The starting design is an antibody Fv, a pair of heavy and light variable domains, set against a mostly helical face of a bacterial DUF1858 domain-containing protein. No experiments inform this account: the structures and the effects on binding are all computed predictions.

Target sequence: MKIQKEMILLDIVEKYPETEDVFHMYDEVAGVCILCSNLFDSLEVVANKYDLDLEKFLQQLNRAIKK

Starting design: VH: EVQLVESGGGLVQPGGSLRLSCAASGFDLSDNYMNWVRQAPGKGLEWVGEIYSYAAGSTTHYAESVKGRFTISRDDSKNSLYLQMNSLKTEDTAVYYCARKDFRLRYKSDEDYYKDPWGQGTTVTVSS VL: DIVMTQTPLSLSVTPGQPASISCKSSQSLVYIRGRNLLNWVLQKPGQSPQRLIYEASNRDSGVPDRFSGSGSGTDFTLKISRVEAEDVGVYYCMQSLMRLTFGQGTKLEIK

In silico complex, binder last:
Amino acid sequence: MKIQKEMILLDIVEKYPETEDVFHMYDEVAGVCILCSNLFDSLEVVANKYDLDLEKFLQQLNRAIKK
Amino acid sequence: EVQLVESGGGLVQPGGSLRLSCAASGFDLSDNYMNWVRQAPGKGLEWVGEIYSYAAGSTTHYAESVKGRFTISRDDSKNSLYLQMNSLKTEDTAVYYCARKDFRLRYKSDEDYYKDPWGQGTTVTVSS
Amino acid sequence: DIVMTQTPLSLSVTPGQPASISCKSSQSLVYIRGRNLLNWVLQKPGQSPQRLIYEASNRDSGVPDRFSGSGSGTDFTLKISRVEAEDVGVYYCMQSLMRLTFGQGTKLEIK
């Protein structure tokens, strides 16, 4: 997996623009714009903060990126 | 050329059903968050619902006023968006538009010429 | 949902005079890289809506330079430097940061 739980949201979306859609998908669950509020947080921190399934989150992010 | 064309509107009695279509050209619907927006006679614009891109799992979300009665779907092979409307009420009378959501960082630098399209709309009249 | 509030709701302008429309959002619309996900849309009489301004201040292709958008965060303004007869219609602000929401619209008329 290219995207890892320790990676910072800003670094992910700038390197892999396709992931933007996945982050916005979780905005409904979180009730906020995650990229707006947590841009400098790691995926692990965000998943814990909003009680998200980290493994599913990682899987969806990595599935969204393609060679 | 980027284009959205809505169709399927008409006159229907309360409690009836109708299926609207939105045909897209010039871009792939599955790469975008797509929305249905409506406008009742003499009123402003109202969000009806949204289908997420394929990358975001193609999940759907609805305005409370239509939840349970309306269903959004997408046929990627035809590049078409649909709105299935059941249990129609007189309050659903409106012109219905499909629209692409513009929130993406990823196309900002290369797509500033890209006009976000609004179709001509399709009219739904719910009347006895 | 993000509430969008437009003022005024109606505006009557002498041709050649300026016009200004305010839009306020209940939450900040600032996105990544300082981009404000605020659009201005015009619906001319008998027509479908058409986007004029995206990301608060960028004109769409073919939009005259007498239209300008400004603002950031929660406060946004659309200005028309010299109103022409073809500018008649209803102007809406809308945001795309979360679920789409729209201002109530501002009807622009010629005196």

Binder residues carry the prefix H: or L: for the heavy or light chain, and target residues have no prefix. Numbering runs sequentially along each chain and follows no antibody scheme.

The heavy chain gathers around Asp21, His24 and Met25. H:Tyr33 in CDR-H1 hydrogen bonds to the target backbone there, while in CDR-H2, H:Tyr52 and H:Ala56 lie against Met25 and H:Ser53 hydrogen bonds to Asp21. From CDR-H3, H:Phe103 meets His24, and H:Arg104 and H:Arg106 form salt bridges with Asp21. The light chain covers the neighbouring nonpolar patch of Val32, Cys33, Leu35, Cys36 and Leu39 with L:Tyr31, L:Ile32, L:Leu97 and L:Met98. It also pairs L:Arg33 with Glu14 and L:Arg99 with Glu28.

Each design below is made from the current lead and compared with it. At first, that lead is the starting design.

## Design 1: H:A56F

With H:A56F in CDR-H2, the design ranks lower than the current lead. The alanine methyl group rests against Asp21 and Met25, and phenylalanine extends that reach to Val22 and Ala64. H:Lys101 gains a hydrogen bond to His24, but others disappear: H:Tyr33 to the Met25 backbone, H:Ser53 to Asp21, and L:Tyr31 to His24. The ring probably finds room at the expense of the surrounding polar contacts. Alanine stays.

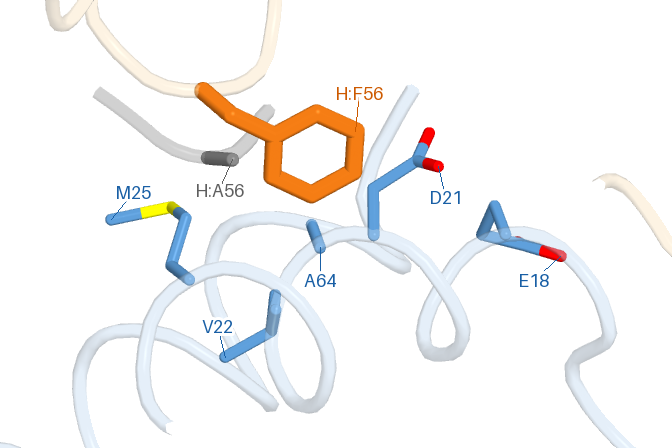
H:A56F is shown with the old side chain in gray, the new one in orange, and target residues including Asp21, Val22, Met25 and Ala64 in blue. Dashes in these pictures mark polar contacts in a single prediction; a bond that most other predictions lack is treated as absent in the text.

## Design 2: H:A56Y

H:A56Y puts tyrosine at the same position, and predicted affinity decreases sharply. The ring adds Val22 to alanine's contacts, while H:Tyr33 loses its hydrogen bond to the Met25 backbone and gains one to Asp21. Crowding is again a plausible cause, although the contacts do not show why tyrosine costs more than phenylalanine.

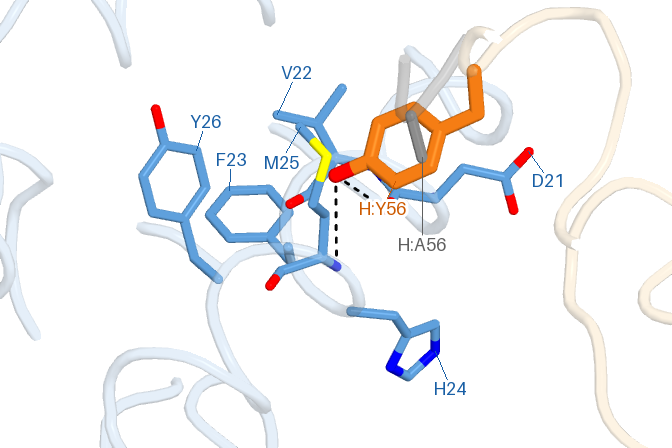
H:A56Y appears beside the target stretch from Asp21 to Tyr26.

## Design 3: L:Y31E

The change L:Y31E in CDR-L1 is predicted to be harmful. Tyrosine hydrogen bonds to Glu20 and His24 and lies against both, as well as against Cys33, Leu35 and Cys36. Glutamate only grazes Cys36. The L:Arg33 salt bridge and the contact of L:Leu97 with Cys36 also go, and new contacts from H:Lys101 to His24 and H:Phe103 to Asp21 evidently do not compensate. A ring tipped with a hydroxyl seems well suited to this boundary between polar and nonpolar surface.

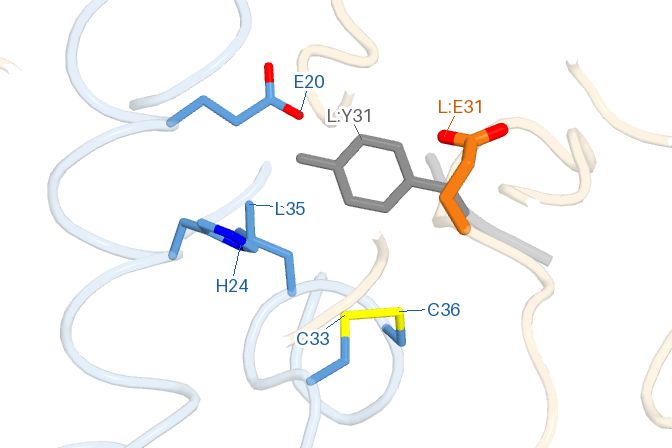
L:Y31E is drawn with Glu20, His24, Cys33, Leu35 and Cys36.

## Design 4: L:M98T

After L:M98T in CDR-L3, predicted affinity is much lower. The long, flexible methionine lies along Asp27, Val32 and Cys33, whereas threonine makes no lasting contact with the target. Contacts elsewhere are unchanged, so the likely explanation is local: a short, branched side chain cannot span the distance to this surface. The starting design remains the current lead.

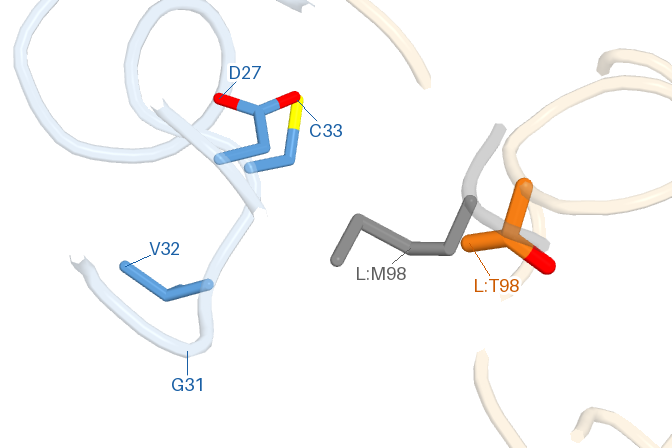
L:M98T is shown near Asp27, Gly31, Val32 and Cys33.

## Design 5: H:A55L/H:L105I

The design carrying H:A55L/H:L105I ranks higher and becomes the current lead. In CDR-H2, H:Ala55 only brushes Asp21, Val22 and Ala64, while the longer leucine settles against Glu18 and Ala64. In CDR-H3, H:Ile105 keeps the backbone hydrogen bond that leucine makes to Glu20 and adds close packing against that residue.

Both changes may bury more surface, since even glutamate offers methylene groups to a nonpolar neighbour. Because they arrive together, neither can be credited alone. Both are carried forward.

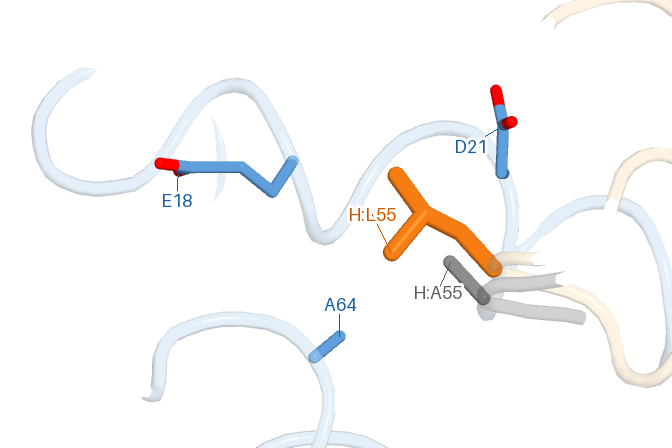
H:A55L is drawn with Glu18, Asp21 and Ala64.

## Design 6: L:R99P

For L:R99P in CDR-L3, the predicted effect is strongly negative. Arginine lies against Glu28 and forms a salt bridge with it, and proline keeps no stable contact with the target. Across the interface, H:Leu55 loses Glu18 and Ala64, and H:Tyr33 exchanges its hydrogen bond to the Asp21 backbone for another to the same residue. Besides removing a charge, proline restricts the backbone, which may reshape the loop and shift the Fv.

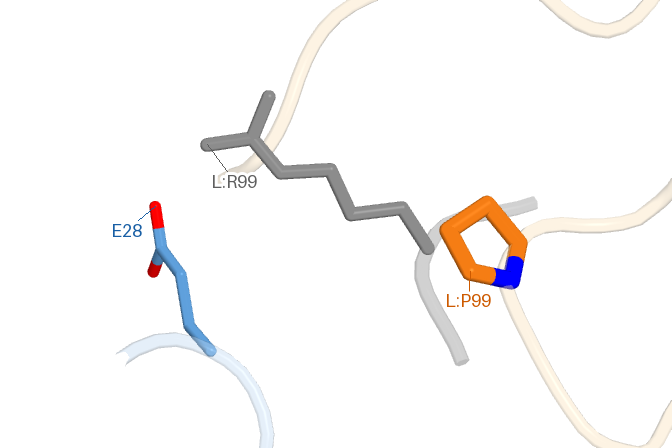
L:R99P is shown with Glu28.

## Design 7: L:M98T

When L:M98T is made in the current lead, the design ranks far lower. Methionine here touches Asp27 and Val32, and threonine holds neither. L:Leu97 also parts from Cys33 and H:Leu55 from Glu18, while H:Tyr33 rearranges its bonding to Asp21. A large penalty in both backgrounds supports the inference that this position needs reach.

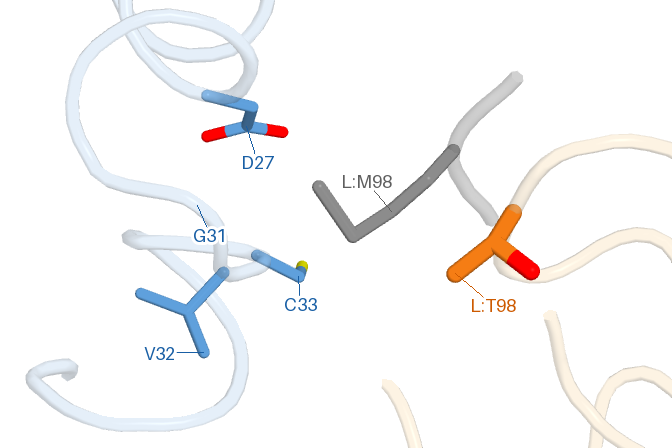
L:M98T appears alongside Asp27 and the target stretch from Gly31 to Cys33.

## Design 8: L:R99S

With L:R99S, predicted affinity decreases. Serine is short and uncharged, and it preserves neither the packing nor the salt bridge with Glu28. The contacts of H:Leu55 with Glu18, H:Ala56 with Met25 and L:Ile32 with Leu39 are lost too. Serine lacks proline's backbone restriction, so the missing Glu28 interaction is probably a cost common to both changes, with proline adding a penalty of its own.

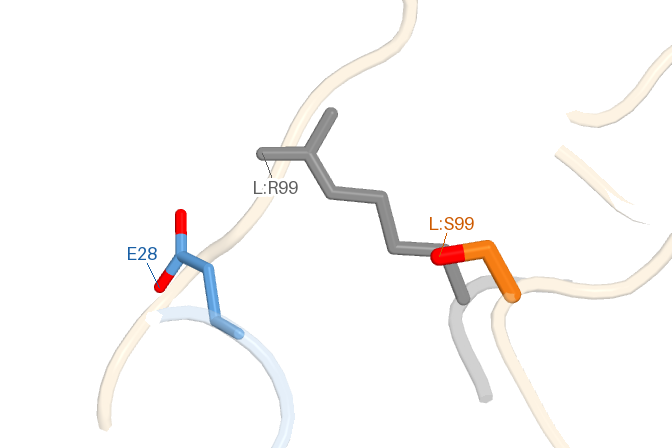
L:R99S is drawn beside Glu28.

## Design 9: H:R104D

The charge reversal H:R104D in CDR-H3 is predicted to be harmful. Arginine rests against Glu20 and forms a salt bridge with Asp21. Aspartate gives up both interactions and places a negative charge close to Glu20, and H:Leu55 loses touch with Glu18. Lost attraction and new repulsion probably both count on this acidic part of the helix.

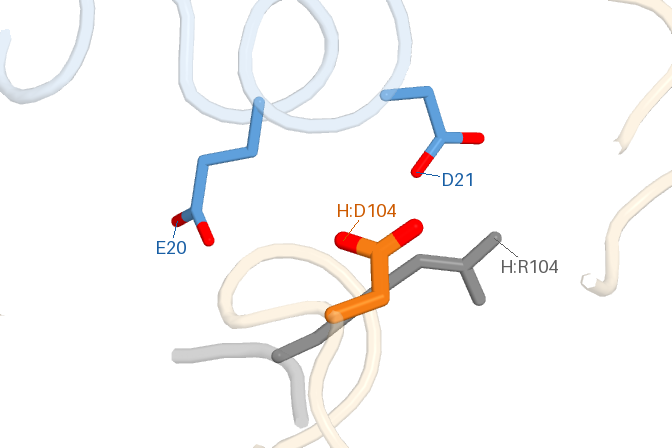
H:R104D is shown with Glu20 and Asp21.

## Design 10: H:A56L

H:A56L brings an aliphatic side chain to this CDR-H2 position, and predicted affinity is far lower. Leucine retains Asp21 and Met25 and also reaches Val22. However, L:Tyr31 loses both its hydrogen bond and its packing with His24, and H:Leu55 leaves Glu18. The difficulty therefore seems to come from added bulk, whether aromatic or not, though the penalty does not simply track size.

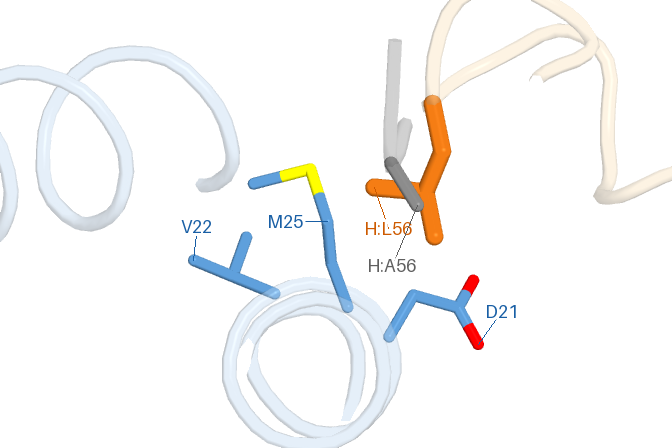
H:A56L appears with Asp21, Val22 and Met25.

## Design 11: H:A56Y

Made in the current lead, H:A56Y has a strongly negative predicted effect. Tyrosine touches Val22 and Met25 but gives up alanine's contact with Asp21. H:Tyr33 gains a hydrogen bond to Asp21 and H:Tyr52 meets His24, while H:Leu55 loses Glu18. These shifts suggest that the binder must reseat itself to fit the ring. As with the other replacements here, new contacts do not guarantee a better fit.

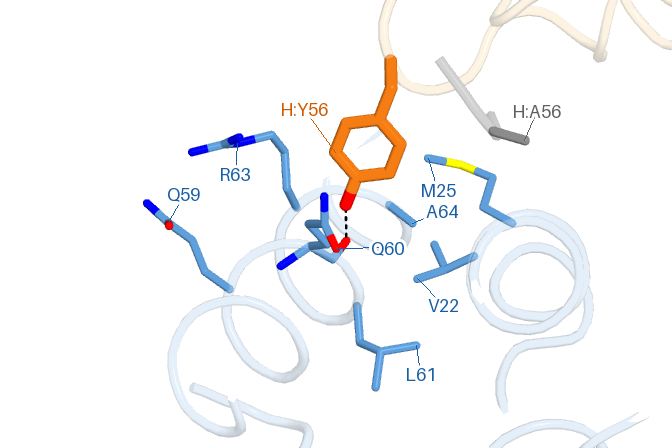
H:A56Y is shown with the old binder laid onto the new pose, among target residues including Val22, Met25, Gln60 and Ala64.

## Design 12: L:Y31L

The design with L:Y31L in CDR-L1 ranks lower. Tyrosine hydrogen bonds to Glu20 and His24 and sits against His24, Cys33 and Cys36, while leucine makes only glancing contact with Cys36. Its neighbours suffer as well, with L:Ile32 losing Leu35 and L:Arg33 its salt bridge to Glu14. H:Ile105 picks up Leu35 and H:Arg106 hydrogen bonds to the Glu14 backbone, but the balance remains unfavorable. Nonpolar character alone apparently cannot stand in for tyrosine.

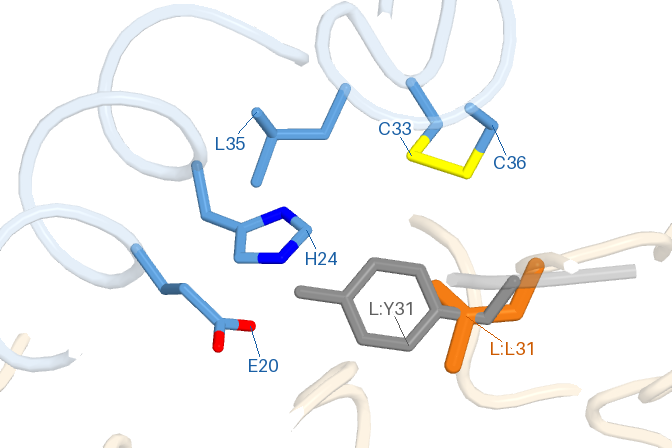
L:Y31L is drawn among Glu20, His24, Cys33, Leu35 and Cys36.

## Design 13: L:Y31N

With L:Y31N, predicted affinity decreases greatly. Asparagine can form hydrogen bonds, but it seems too short to reach tyrosine's partners and merely skims Cys36. H:Lys101 gains a hydrogen bond to His24, while H:Leu55 loses Glu18 and the framework residue H:His61 loses Glu28.

Glutamate, leucine and asparagine all forfeit much the same contacts, suggesting that tyrosine's length, ring and hydroxyl work together. Why asparagine costs the most is unclear from the contacts. Design 5 remains the current lead.

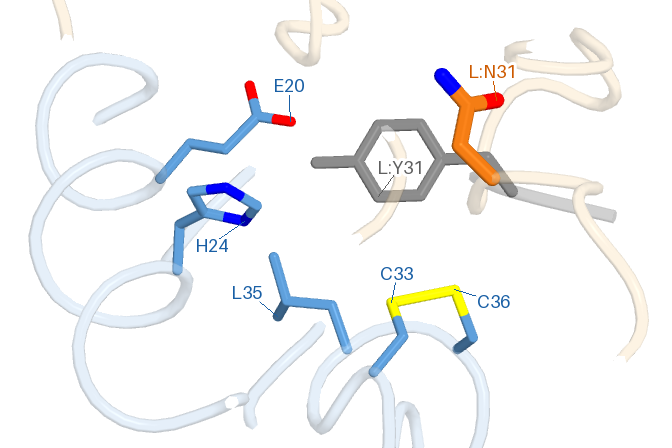
L:Y31N is shown with Glu20, His24, Cys33, Leu35 and Cys36.

## Design 14: H:G57E

The change H:G57E in CDR-H2 is predicted to be helpful, and it joins the current lead. Glycine has no persistent contact with the target. Glutamate lies against Met25 and Gln60 and hydrogen bonds to Gln60, although L:Arg99 loses its packing against Glu28. The gain plausibly comes from both parts of the new side chain, the methylene groups covering surface and the carboxylate accepting a hydrogen bond. There appears to be room here that the adjacent H:Ala56 lacks.

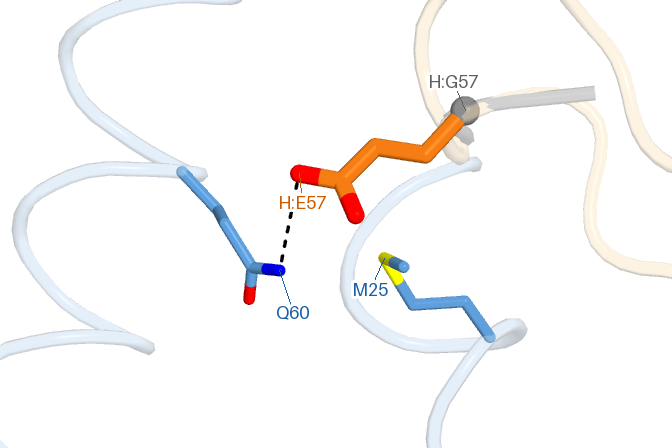
H:G57E appears with Met25 and Gln60.

## Design 15: H:R106Y

After H:R106Y in CDR-H3, predicted affinity increases, and the change is kept. Although H:Arg106 pairs with Asp21 in the starting design, in the current lead it only leans on Pro17. Tyrosine spreads over Val13, Glu14 and Pro17 and hydrogen bonds to Glu14, while its backbone bonds to Glu20. The neighbouring H:Tyr107 also engages, meeting Pro17 and Glu18 and making its own backbone hydrogen bond to Glu20. An arginine that no longer forms a salt bridge is probably cheap to replace, and the ring seems to seat this stretch of the loop more closely.

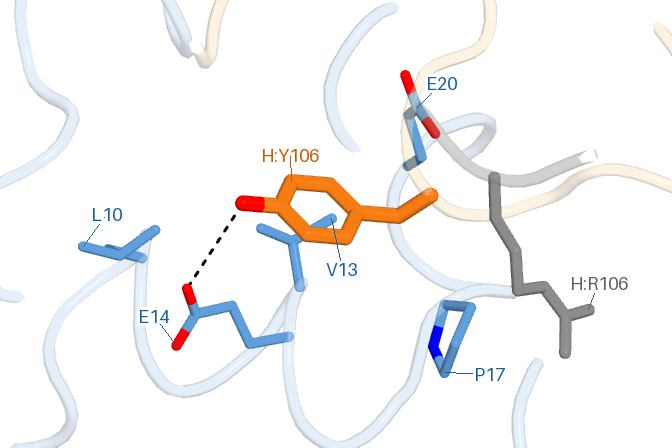
H:R106Y is drawn with Leu10, Val13, Glu14, Pro17 and Glu20.

## The final design

Design 15 is the best overall. It carries H:A55L/H:G57E/H:L105I/H:R106Y with an unchanged light chain, and it ranks far higher than the starting design.

Final sequence: VH: EVQLVESGGGLVQPGGSLRLSCAASGFDLSDNYMNWVRQAPGKGLEWVGEIYSYLAESTTHYAESVKGRFTISRDDSKNSLYLQMNSLKTEDTAVYYCARKDFRIYYKSDEDYYKDPWGQGTTVTVSS VL: DIVMTQTPLSLSVTPGQPASISCKSSQSLVYIRGRNLLNWVLQKPGQSPQRLIYEASNRDSGVPDRFSGSGSGTDFTLKISRVEAEDVGVYYCMQSLMRLTFGQGTKLEIK

Its interface is predicted with confidence. In this model H:Glu57 also forms a salt bridge with Arg63, and L:Arg99 both lies against Glu28 and pairs with its charge. The starting salt bridge between L:Arg33 and Glu14 is absent.

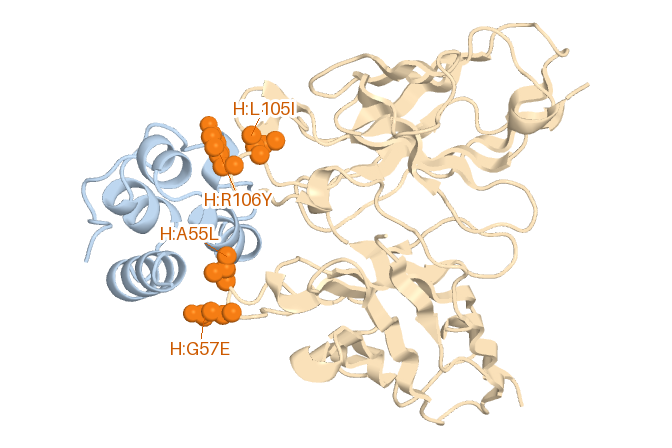
The whole final complex is shown with the target in pale blue, the binder in pale orange, and the side chains that differ from the start as orange spheres.

## What this target wants from a binder

The predictions favor a binder centred on the helical stretch from Glu20 to Glu28, with positive side chains where they can pair directly with its acids: H:Arg104 at Asp21 and L:Arg99 at Glu28. Toward the nonpolar patch, they favor the ring and hydroxyl of L:Tyr31 and the long, flexible side chain of L:Met98. H:Tyr33, H:Tyr52, H:Ser53, H:Phe103, L:Ile32 and L:Leu97 also contact the target in both the starting and final designs, but their preferences are untested.

The predicted gains lie around this core. They come from glutamate at H:57 facing Gln60 and Arg63, tyrosine at H:106 over Val13, Glu14 and Pro17, and the aliphatic pair H:Leu55 and H:Ile105, judged only together.

The predictions favor keeping H:Ala56 small, and they weigh against phenylalanine, tyrosine or leucine there. They likewise disfavor smaller side chains at L:31 and L:98, an acid at H:104, and the loss of arginine at L:99, especially to proline.